Designing a nanobody against a RelE/StbE family toxin

The target is a type II toxin-antitoxin system mRNA interferase toxin of the RelE/StbE family, from Candidatus Methanofastidiosa.

Target sequence: MYQIDIPSSCKKDIKNADTESKKRLKKVITFLMDDPYNGKPLRYELKGIWSIRVGKYRLTYEIIDNIVRLRSFRLRKKVYDMKY

Starting nanobody, numbered sequentially along the chain: QVQLQESGGGLVQAGGSLRLSCAASGRTDDIATMGWFRQAPGKEREFVAAITWSGRSTKYVDSVKGRFTISRDNSKNTVYLEMNSLKPEDTAVYYCGALVIDLKRFTRPSLYDYWGQGTQVTVSS

All structures and binding outcomes here are computed predictions, with no experimental measurement behind them.

Step 1. We begin with glutamine in place of Ile101, a residue in the binder's CDR3 loop that packs against the target's Val28 and Val54. Predicted binding is far weaker than that of the starting design, and no reliable pose emerges. A polar amide is probably a poor partner for valines, which cannot hydrogen-bond through their side chains.

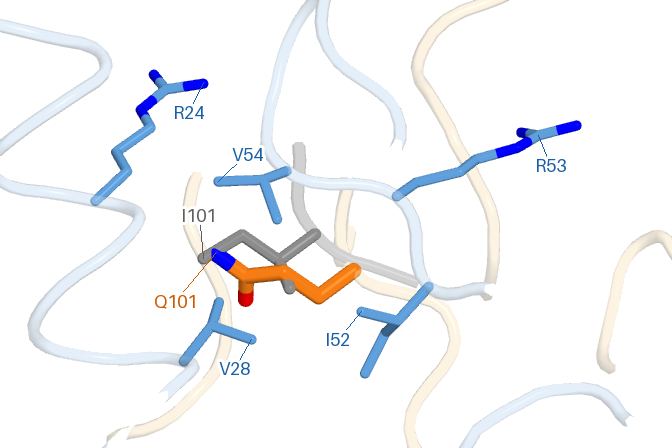
Glutamine (orange) in place of Ile101 (gray), with target residues in blue, including Val28 and Val54. Throughout, dashed lines are the polar contacts of just the one model drawn; a bond that most other predictions lack is treated as absent in the text.

Step 2. Next is asparagine in place of Asp113, a CDR3 residue that forms salt bridges with the target's Arg24 and Lys27. The variant shows greatly reduced binding in the prediction, with no dependable placement on the target. Asparagine keeps the shape of aspartate but lacks its charge, so the loss of attraction to these basic residues is the likely cause.

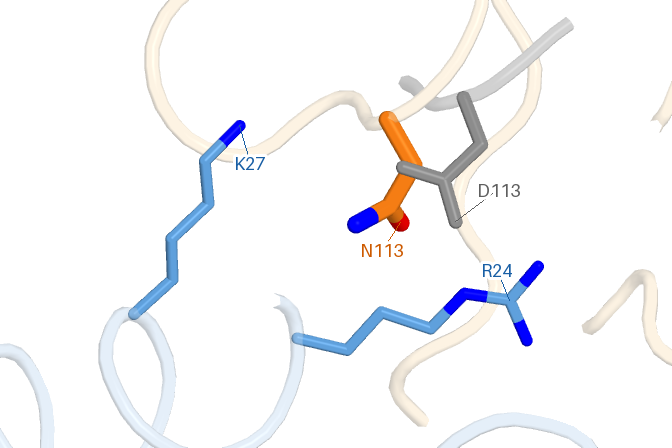
Asparagine in place of Asp113, with the target's Arg24 and Lys27.

Step 3. We put tryptophan in place of Asp102. This CDR3 residue lies against Arg53 in a target strand and hydrogen-bonds to its backbone through both main chain and side chain. The expected effect on affinity is severely detrimental, and the complex cannot be modelled with confidence. The indole cannot accept a hydrogen bond as the carboxylate does, and its bulk may push the backbones apart.

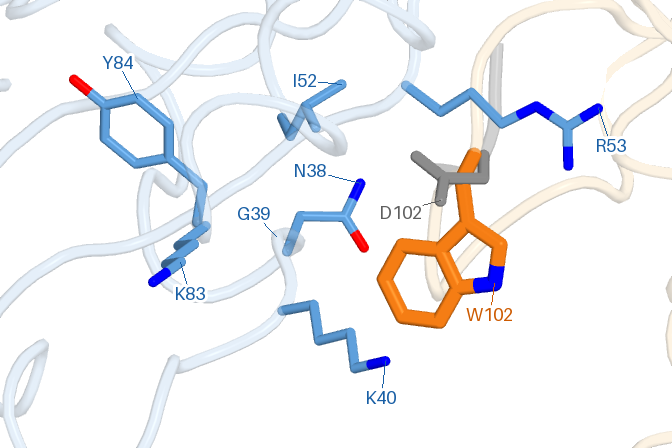
Tryptophan in place of Asp102, with target residues including Asn38, Ile52 and Arg53.

Step 4. Consider glycine in place of Val100, which sits in CDR3, rests against the target's Arg24 and Gly55, and makes a main-chain hydrogen bond with the latter. Modelled binding is much weaker than that of the best design so far, and the pose is uncertain. Glycine removes the side-chain packing and may also leave the loop too flexible.

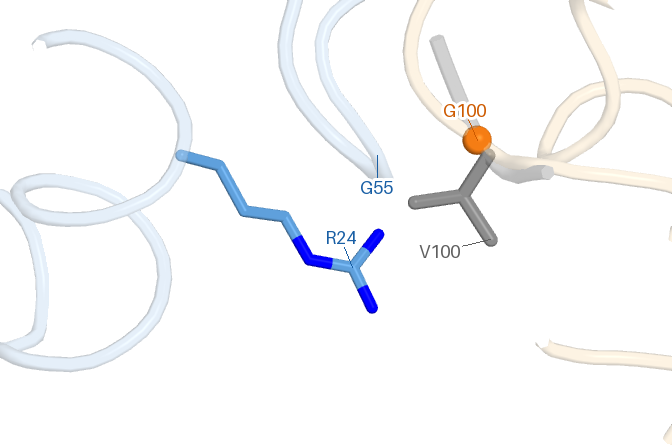
Glycine in place of Val100, with the target's Arg24 and Gly55.

Step 5. Now comes phenylalanine in place of Leu111, a CDR3 residue that leans on Phe31 in a target helix. The variant shows sharply reduced predicted binding and finds no convincing pose. Aromatic rings often pack well together, but this site may not accommodate the shape of a larger, rigid side chain.

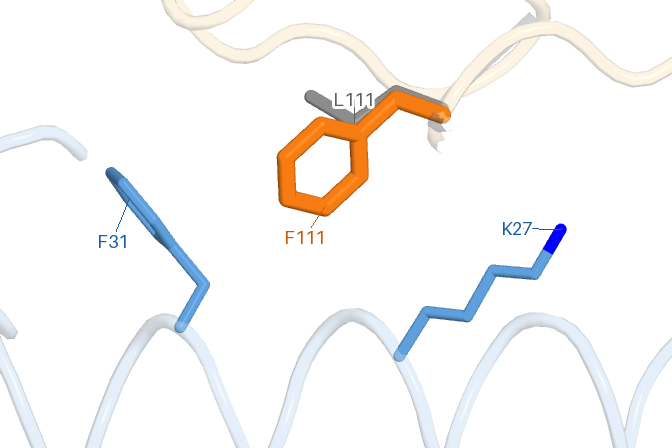
Phenylalanine in place of Leu111, with the target's Lys27 and Phe31.

Step 6. The replacement is tyrosine in place of Ser110, whose backbone in CDR3 hydrogen-bonds to the target's Lys27. No appreciable effect on affinity is expected. Tyrosine keeps that bond, which needs no particular side chain, and adds packing against the target's Phe31. An extra contact need not bring a gain, and serine stays.

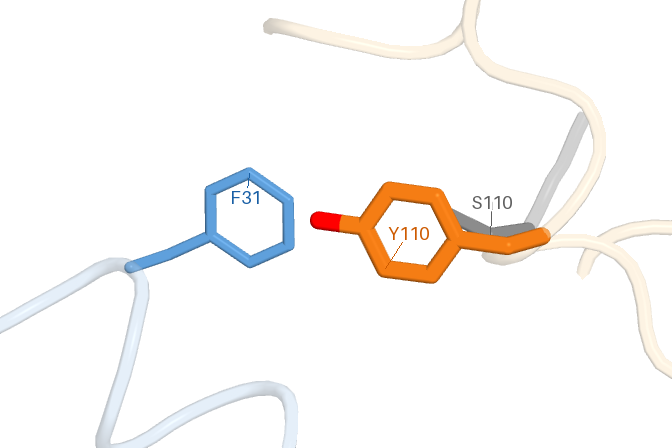
Tyrosine in place of Ser110, with the target's Phe31.

Step 7. In CDR2, we try glutamate in place of Ser54, which has no lasting contact with the target. Computed binding is weaker than that of the best design so far. The glutamate forms a salt bridge with the target's Arg58, while the binder's Asp30 gains one with Arg24 but loses its bonds to Arg53 and Arg76. The binder's Val100 also stops packing on Gly55. The new charge pair seems to shift the binder at the expense of more useful contacts.

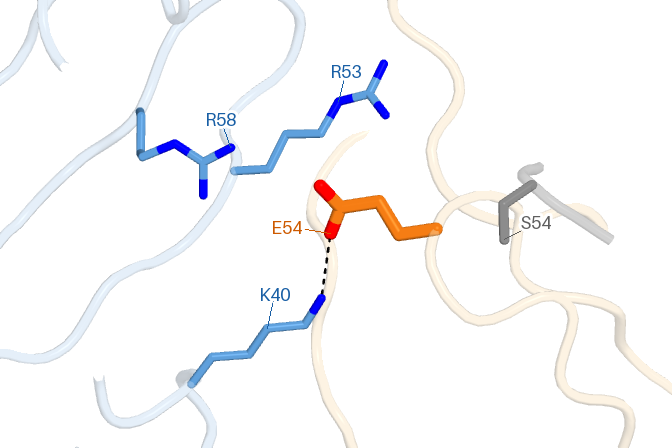
Glutamate in place of Ser54, with the earlier binder laid onto the new pose and the target's Lys40, Arg53 and Arg58.

Step 8. This step puts valine in place of Leu111, the CDR3 residue that meets the target's Phe31. The variant shows a large drop in predicted binding, with no trustworthy pose. Since both a larger and a smaller hydrophobic residue fare badly, leucine's particular length and shape probably matter.

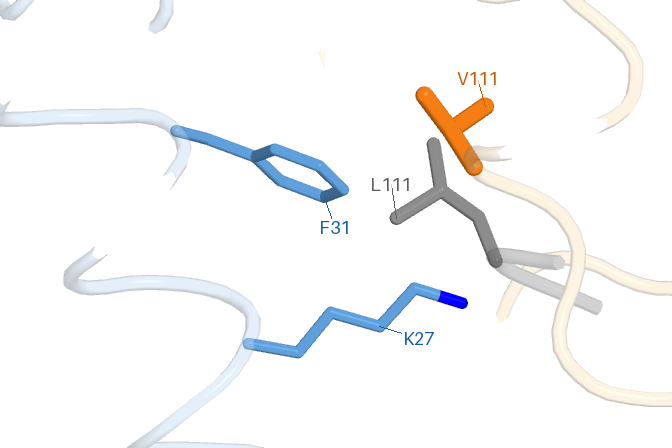
Valine in place of Leu111, with the target's Lys27 and Phe31.

Step 9. Take serine in place of Trp53, a CDR2 residue that does not consistently touch the target. Essentially no effect on affinity is predicted. Serine makes no steady contact either, suggesting that the large ring contributes little to this interface. The starting sequence remains the best design so far.

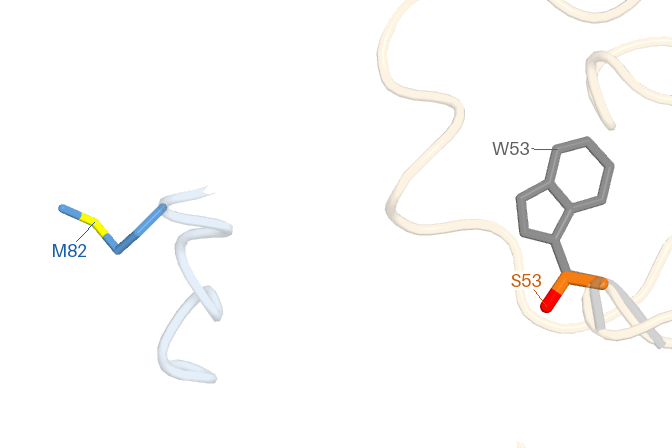
Serine in place of the binder's Trp53, with the target's Met82.

Step 10. Here we have glutamate in place of Arg105, a CDR3 residue that packs on the target's Phe31 and forms a salt bridge with Asp34. Predicted binding is stronger than that of the best design so far, and the replacement is carried forward. Glutamate gives up the salt bridge but still meets Phe31, and its backbone now hydrogen-bonds to the target's Asn38. The binder's Leu103 also reaches Ile52. The loop may settle more closely, and a negative charge may suit a target face rich in basic residues.

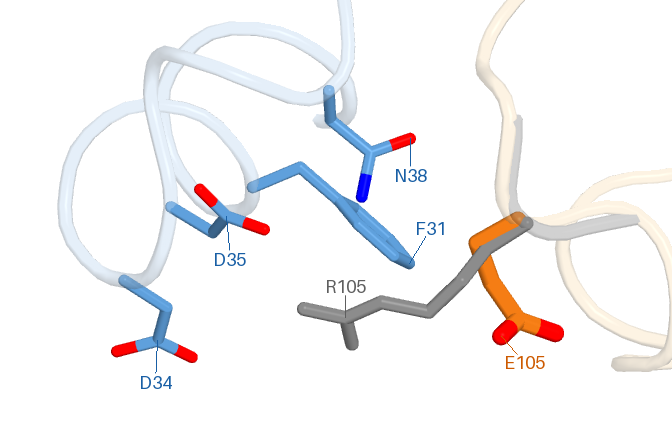
Glutamate in place of Arg105, with the target's Phe31, Asp34, Asp35 and Asn38.

Step 11. On the design carrying Glu105, we put lysine in place of Arg56, a CDR2 residue without a steady target contact. The variant shows about the same modelled binding. Lysine likewise stays clear of the target, although the backbone of the binder's Ile31 loses its hydrogen bond to Arg53. Exchanging basic side chains away from the interface apparently matters little, and arginine stays.

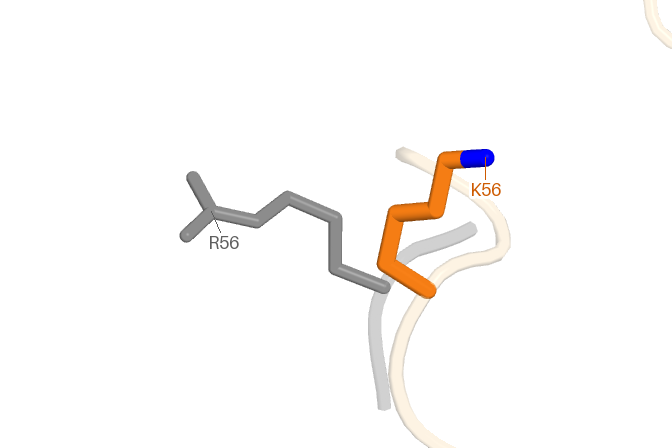
Lysine in place of the binder's Arg56, with no target residue near enough to be drawn.

Step 12. Next is arginine in place of Leu99, which lies early in CDR3 and has no persistent contact with the target. The expected effect on affinity is beneficial, so Arg99 joins Glu105 in the best design so far. The arginine makes no steady contact itself. Elsewhere, the binder's Lys104 hydrogen-bonds to the backbone of Gly39, its Arg108 pairs with Asp34, and its Leu111 packs on Lys27. Meanwhile, the binder's Asp29 loses its bond to Arg76, Ile31 its bond to Arg53, and Asp113 its salt bridge with Lys27. The benefit is probably indirect, through a change in how CDR3 sits.

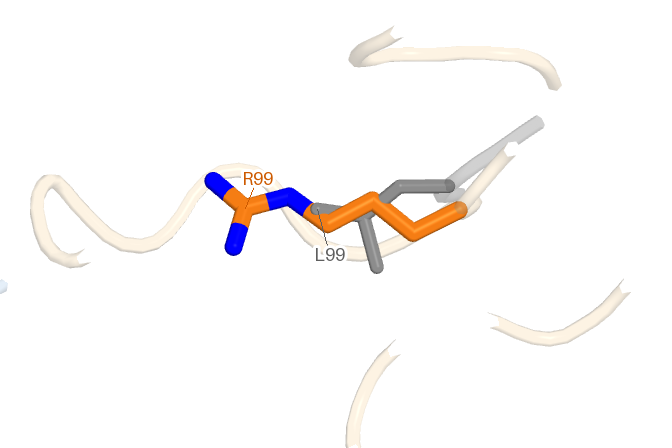
Arginine in place of Leu99, with no target residue close enough to appear.

Step 13. We try tyrosine in place of Asp102, which now packs on the target's Ile52 as well as Arg53 and still bonds to the Arg53 backbone. Predicted binding is far weaker than that of the best design so far, with no reliable pose. Despite its hydroxyl, tyrosine is probably too long to reproduce the close hydrogen bonding of aspartate.

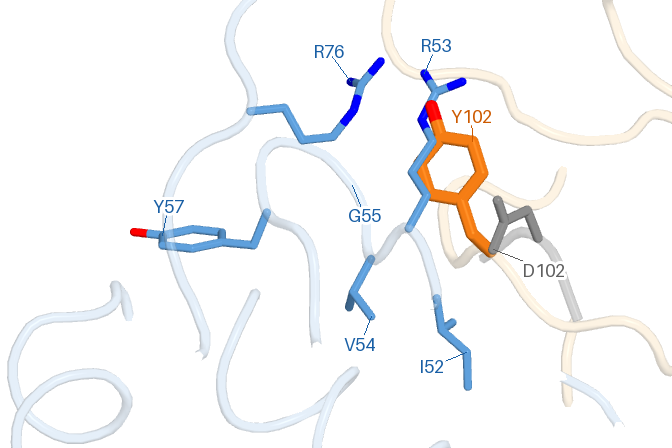
Tyrosine in place of Asp102, laid onto the earlier design's pose, with target residues including Ile52, Arg53 and Val54.

Step 14. Consider leucine in place of Arg108, a CDR3 residue that rests on the target's Phe31 and pairs with Asp34. The variant shows essentially unchanged binding in the prediction. Leucine keeps the Phe31 packing without the salt bridge, and the binder's Asp102 loses touch with Ile52. The charge pair therefore looks dispensable, though with no gain from the replacement, arginine stays.

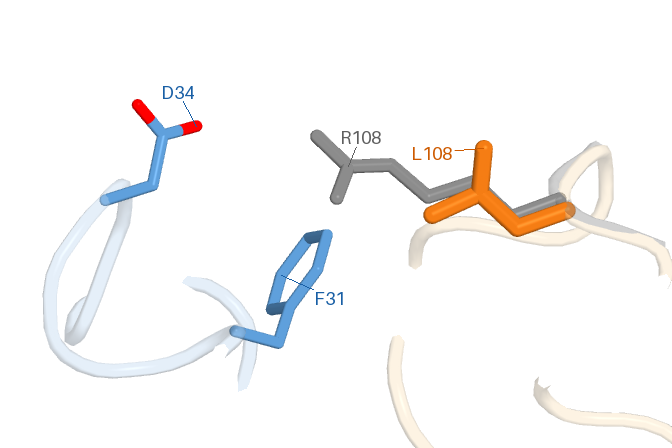
Leucine in place of Arg108, with the target's Phe31 and Asp34.

Step 15. We return to tryptophan in place of Asp102, now with Arg99 and Glu105 present and the aspartate lying against the target's Ile52 and Arg53. The predicted effect on affinity is strongly detrimental, and again no credible pose appears. The changes elsewhere in the loop do not seem to make room for an aromatic ring beside this strand.

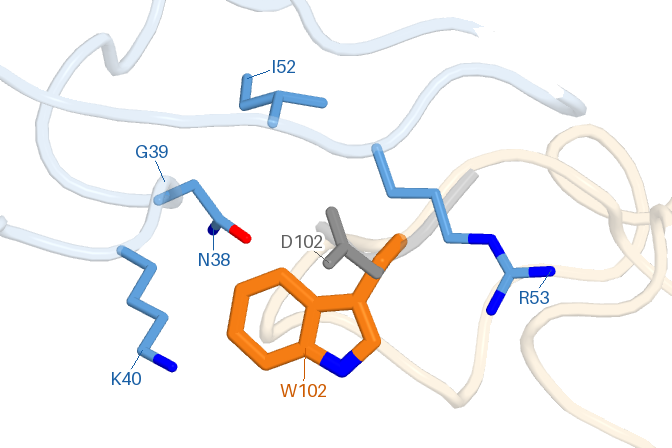
Tryptophan in place of Asp102 in the updated design, with target residues including Asn38, Ile52 and Arg53.

Step 16. Now comes leucine in place of Val100, the CDR3 residue that packs on the target's Arg24 and Gly55. Computed binding is stronger than that of the best design so far, and Leu100 is kept. Leucine retains this packing and the main-chain bond to Gly55, while the binder's neighbouring Ile101 gains contact with Arg24. The longer hydrocarbon side chain probably fills the space better, which fits the heavy loss with glycine.

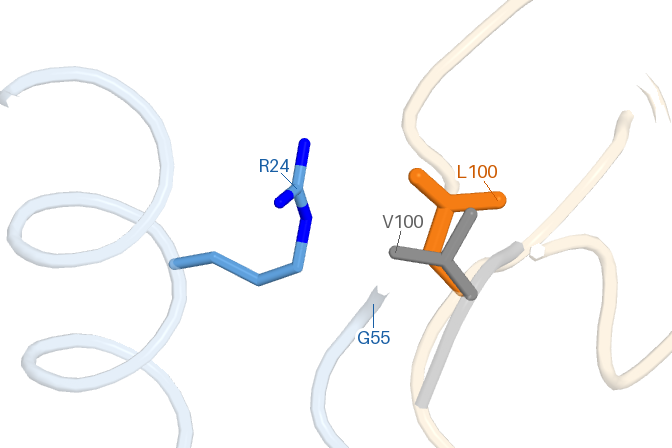
Leucine in place of Val100, with the target's Arg24 and Gly55.

Step 17. The replacement is tyrosine in place of Leu103, a CDR3 residue nestled against the target's Phe31, Asn38 and Ile52. The variant shows greatly reduced predicted binding. Tyrosine touches the same residues, and the binder's Ala32 and Ile101 gain packing on Arg53 and Ile52, respectively. However, the binder's Asp30 loses Lys56 and its salt bridge with Arg76, Leu100 stops packing on Gly55, and the binder's Arg27 approaches the like-charged Lys56 of the target. The larger ring may tilt the binder and so disturb distant contacts.

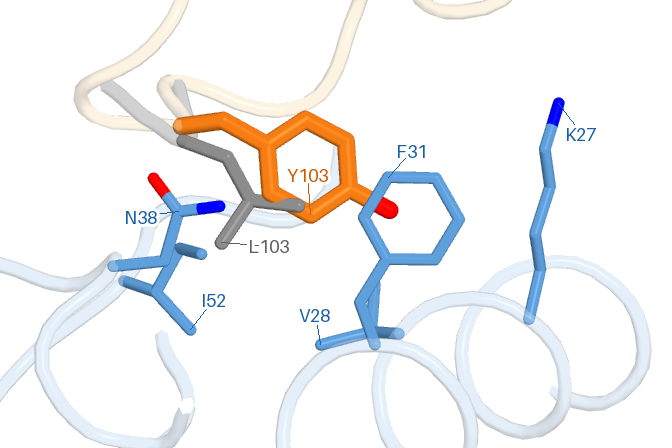
Tyrosine in place of Leu103, with target residues including Phe31, Asn38 and Ile52.

Step 18. We put histidine in place of Leu100, which packs on the target's Arg24 and Gly55 and shares a backbone hydrogen bond with Gly55. The expected effect on affinity is highly detrimental. Histidine keeps these contacts and adds a hydrogen bond to Arg24, while the binder's Ile101 loses its packing there. The contacts alone do not explain so large a drop, but a flat, polar ring may fit less well than an aliphatic side chain.

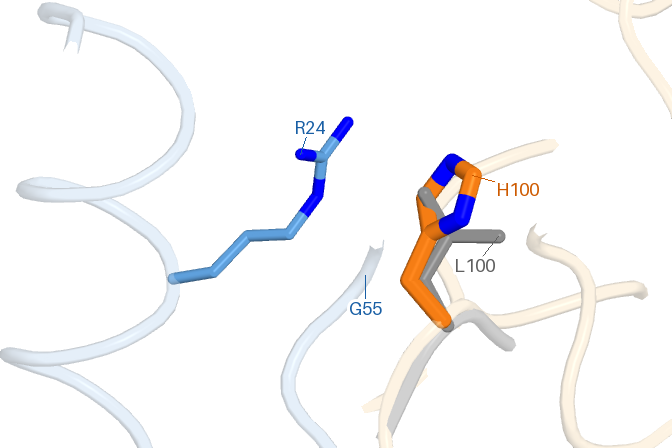
Histidine in place of Leu100, with the target's Arg24 and Gly55.

Step 19. Take serine in place of Asp113, which at this stage packs against the target's Arg24 and forms a salt bridge with it. Predicted binding is far weaker than that of the best design so far. Serine offers only a hydrogen bond to Arg24. Together with the asparagine result, this suggests that the position needs a negative charge.

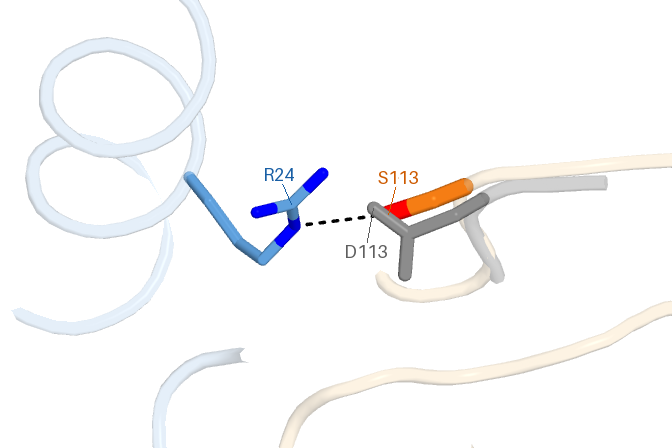
Serine in place of Asp113, with the target's Arg24.

The best design overall comes from step 16 and carries Arg99, Leu100 and Glu105, all in CDR3. Its interface is modelled with confidence, and its predicted binding is far stronger than that of the starting nanobody.

Final sequence: QVQLQESGGGLVQAGGSLRLSCAASGRTDDIATMGWFRQAPGKEREFVAAITWSGRSTKYVDSVKGRFTISRDNSKNTVYLEMNSLKPEDTAVYYCGARLIDLKEFTRPSLYDYWGQGTQVTVSS

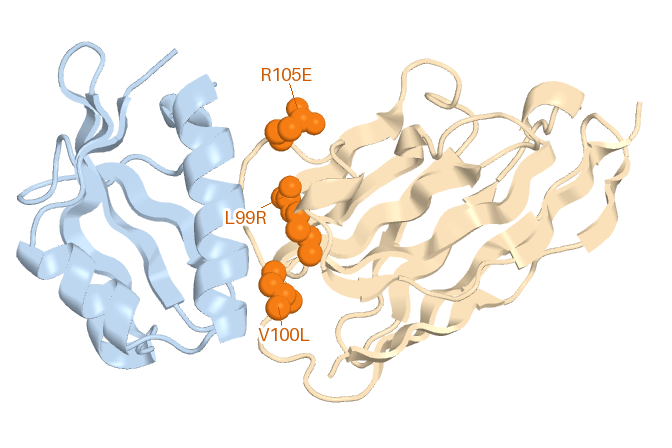
The final complex, with the target in pale blue, the binder in pale orange and the side chains that differ from the start as orange spheres.

What does this target want from a binder? The predictions favor a CDR3 that bonds to the target's backbone at Arg53 and Gly55 while covering the helical face bearing Arg24, Lys27, Val28 and Phe31, with support from Asp29 and Asp30 in CDR1. They favor well-fitted aliphatic side chains on the binder: leucine at 100 against Arg24 and Gly55, isoleucine at 101 against Val28, leucine at 103 against Phe31 and Ile52, and leucine at 111 beside Lys27. They also favor aspartate at 102 for hydrogen bonding to the strand and at 113 for pairing with Arg24. Glutamate at 105 and arginine at 99 help, probably by adjusting the loop, while binder positions 53, 56, 108 and 110 tolerate the replacements tried.

The predictions argue against aromatic rings at binder positions 100, 102, 103 and 111, smaller side chains at 100 and 111, a polar residue at 101, and loss of the charge at 113. They also disfavor glutamate at 54, where a new salt bridge comes at the cost of established contacts.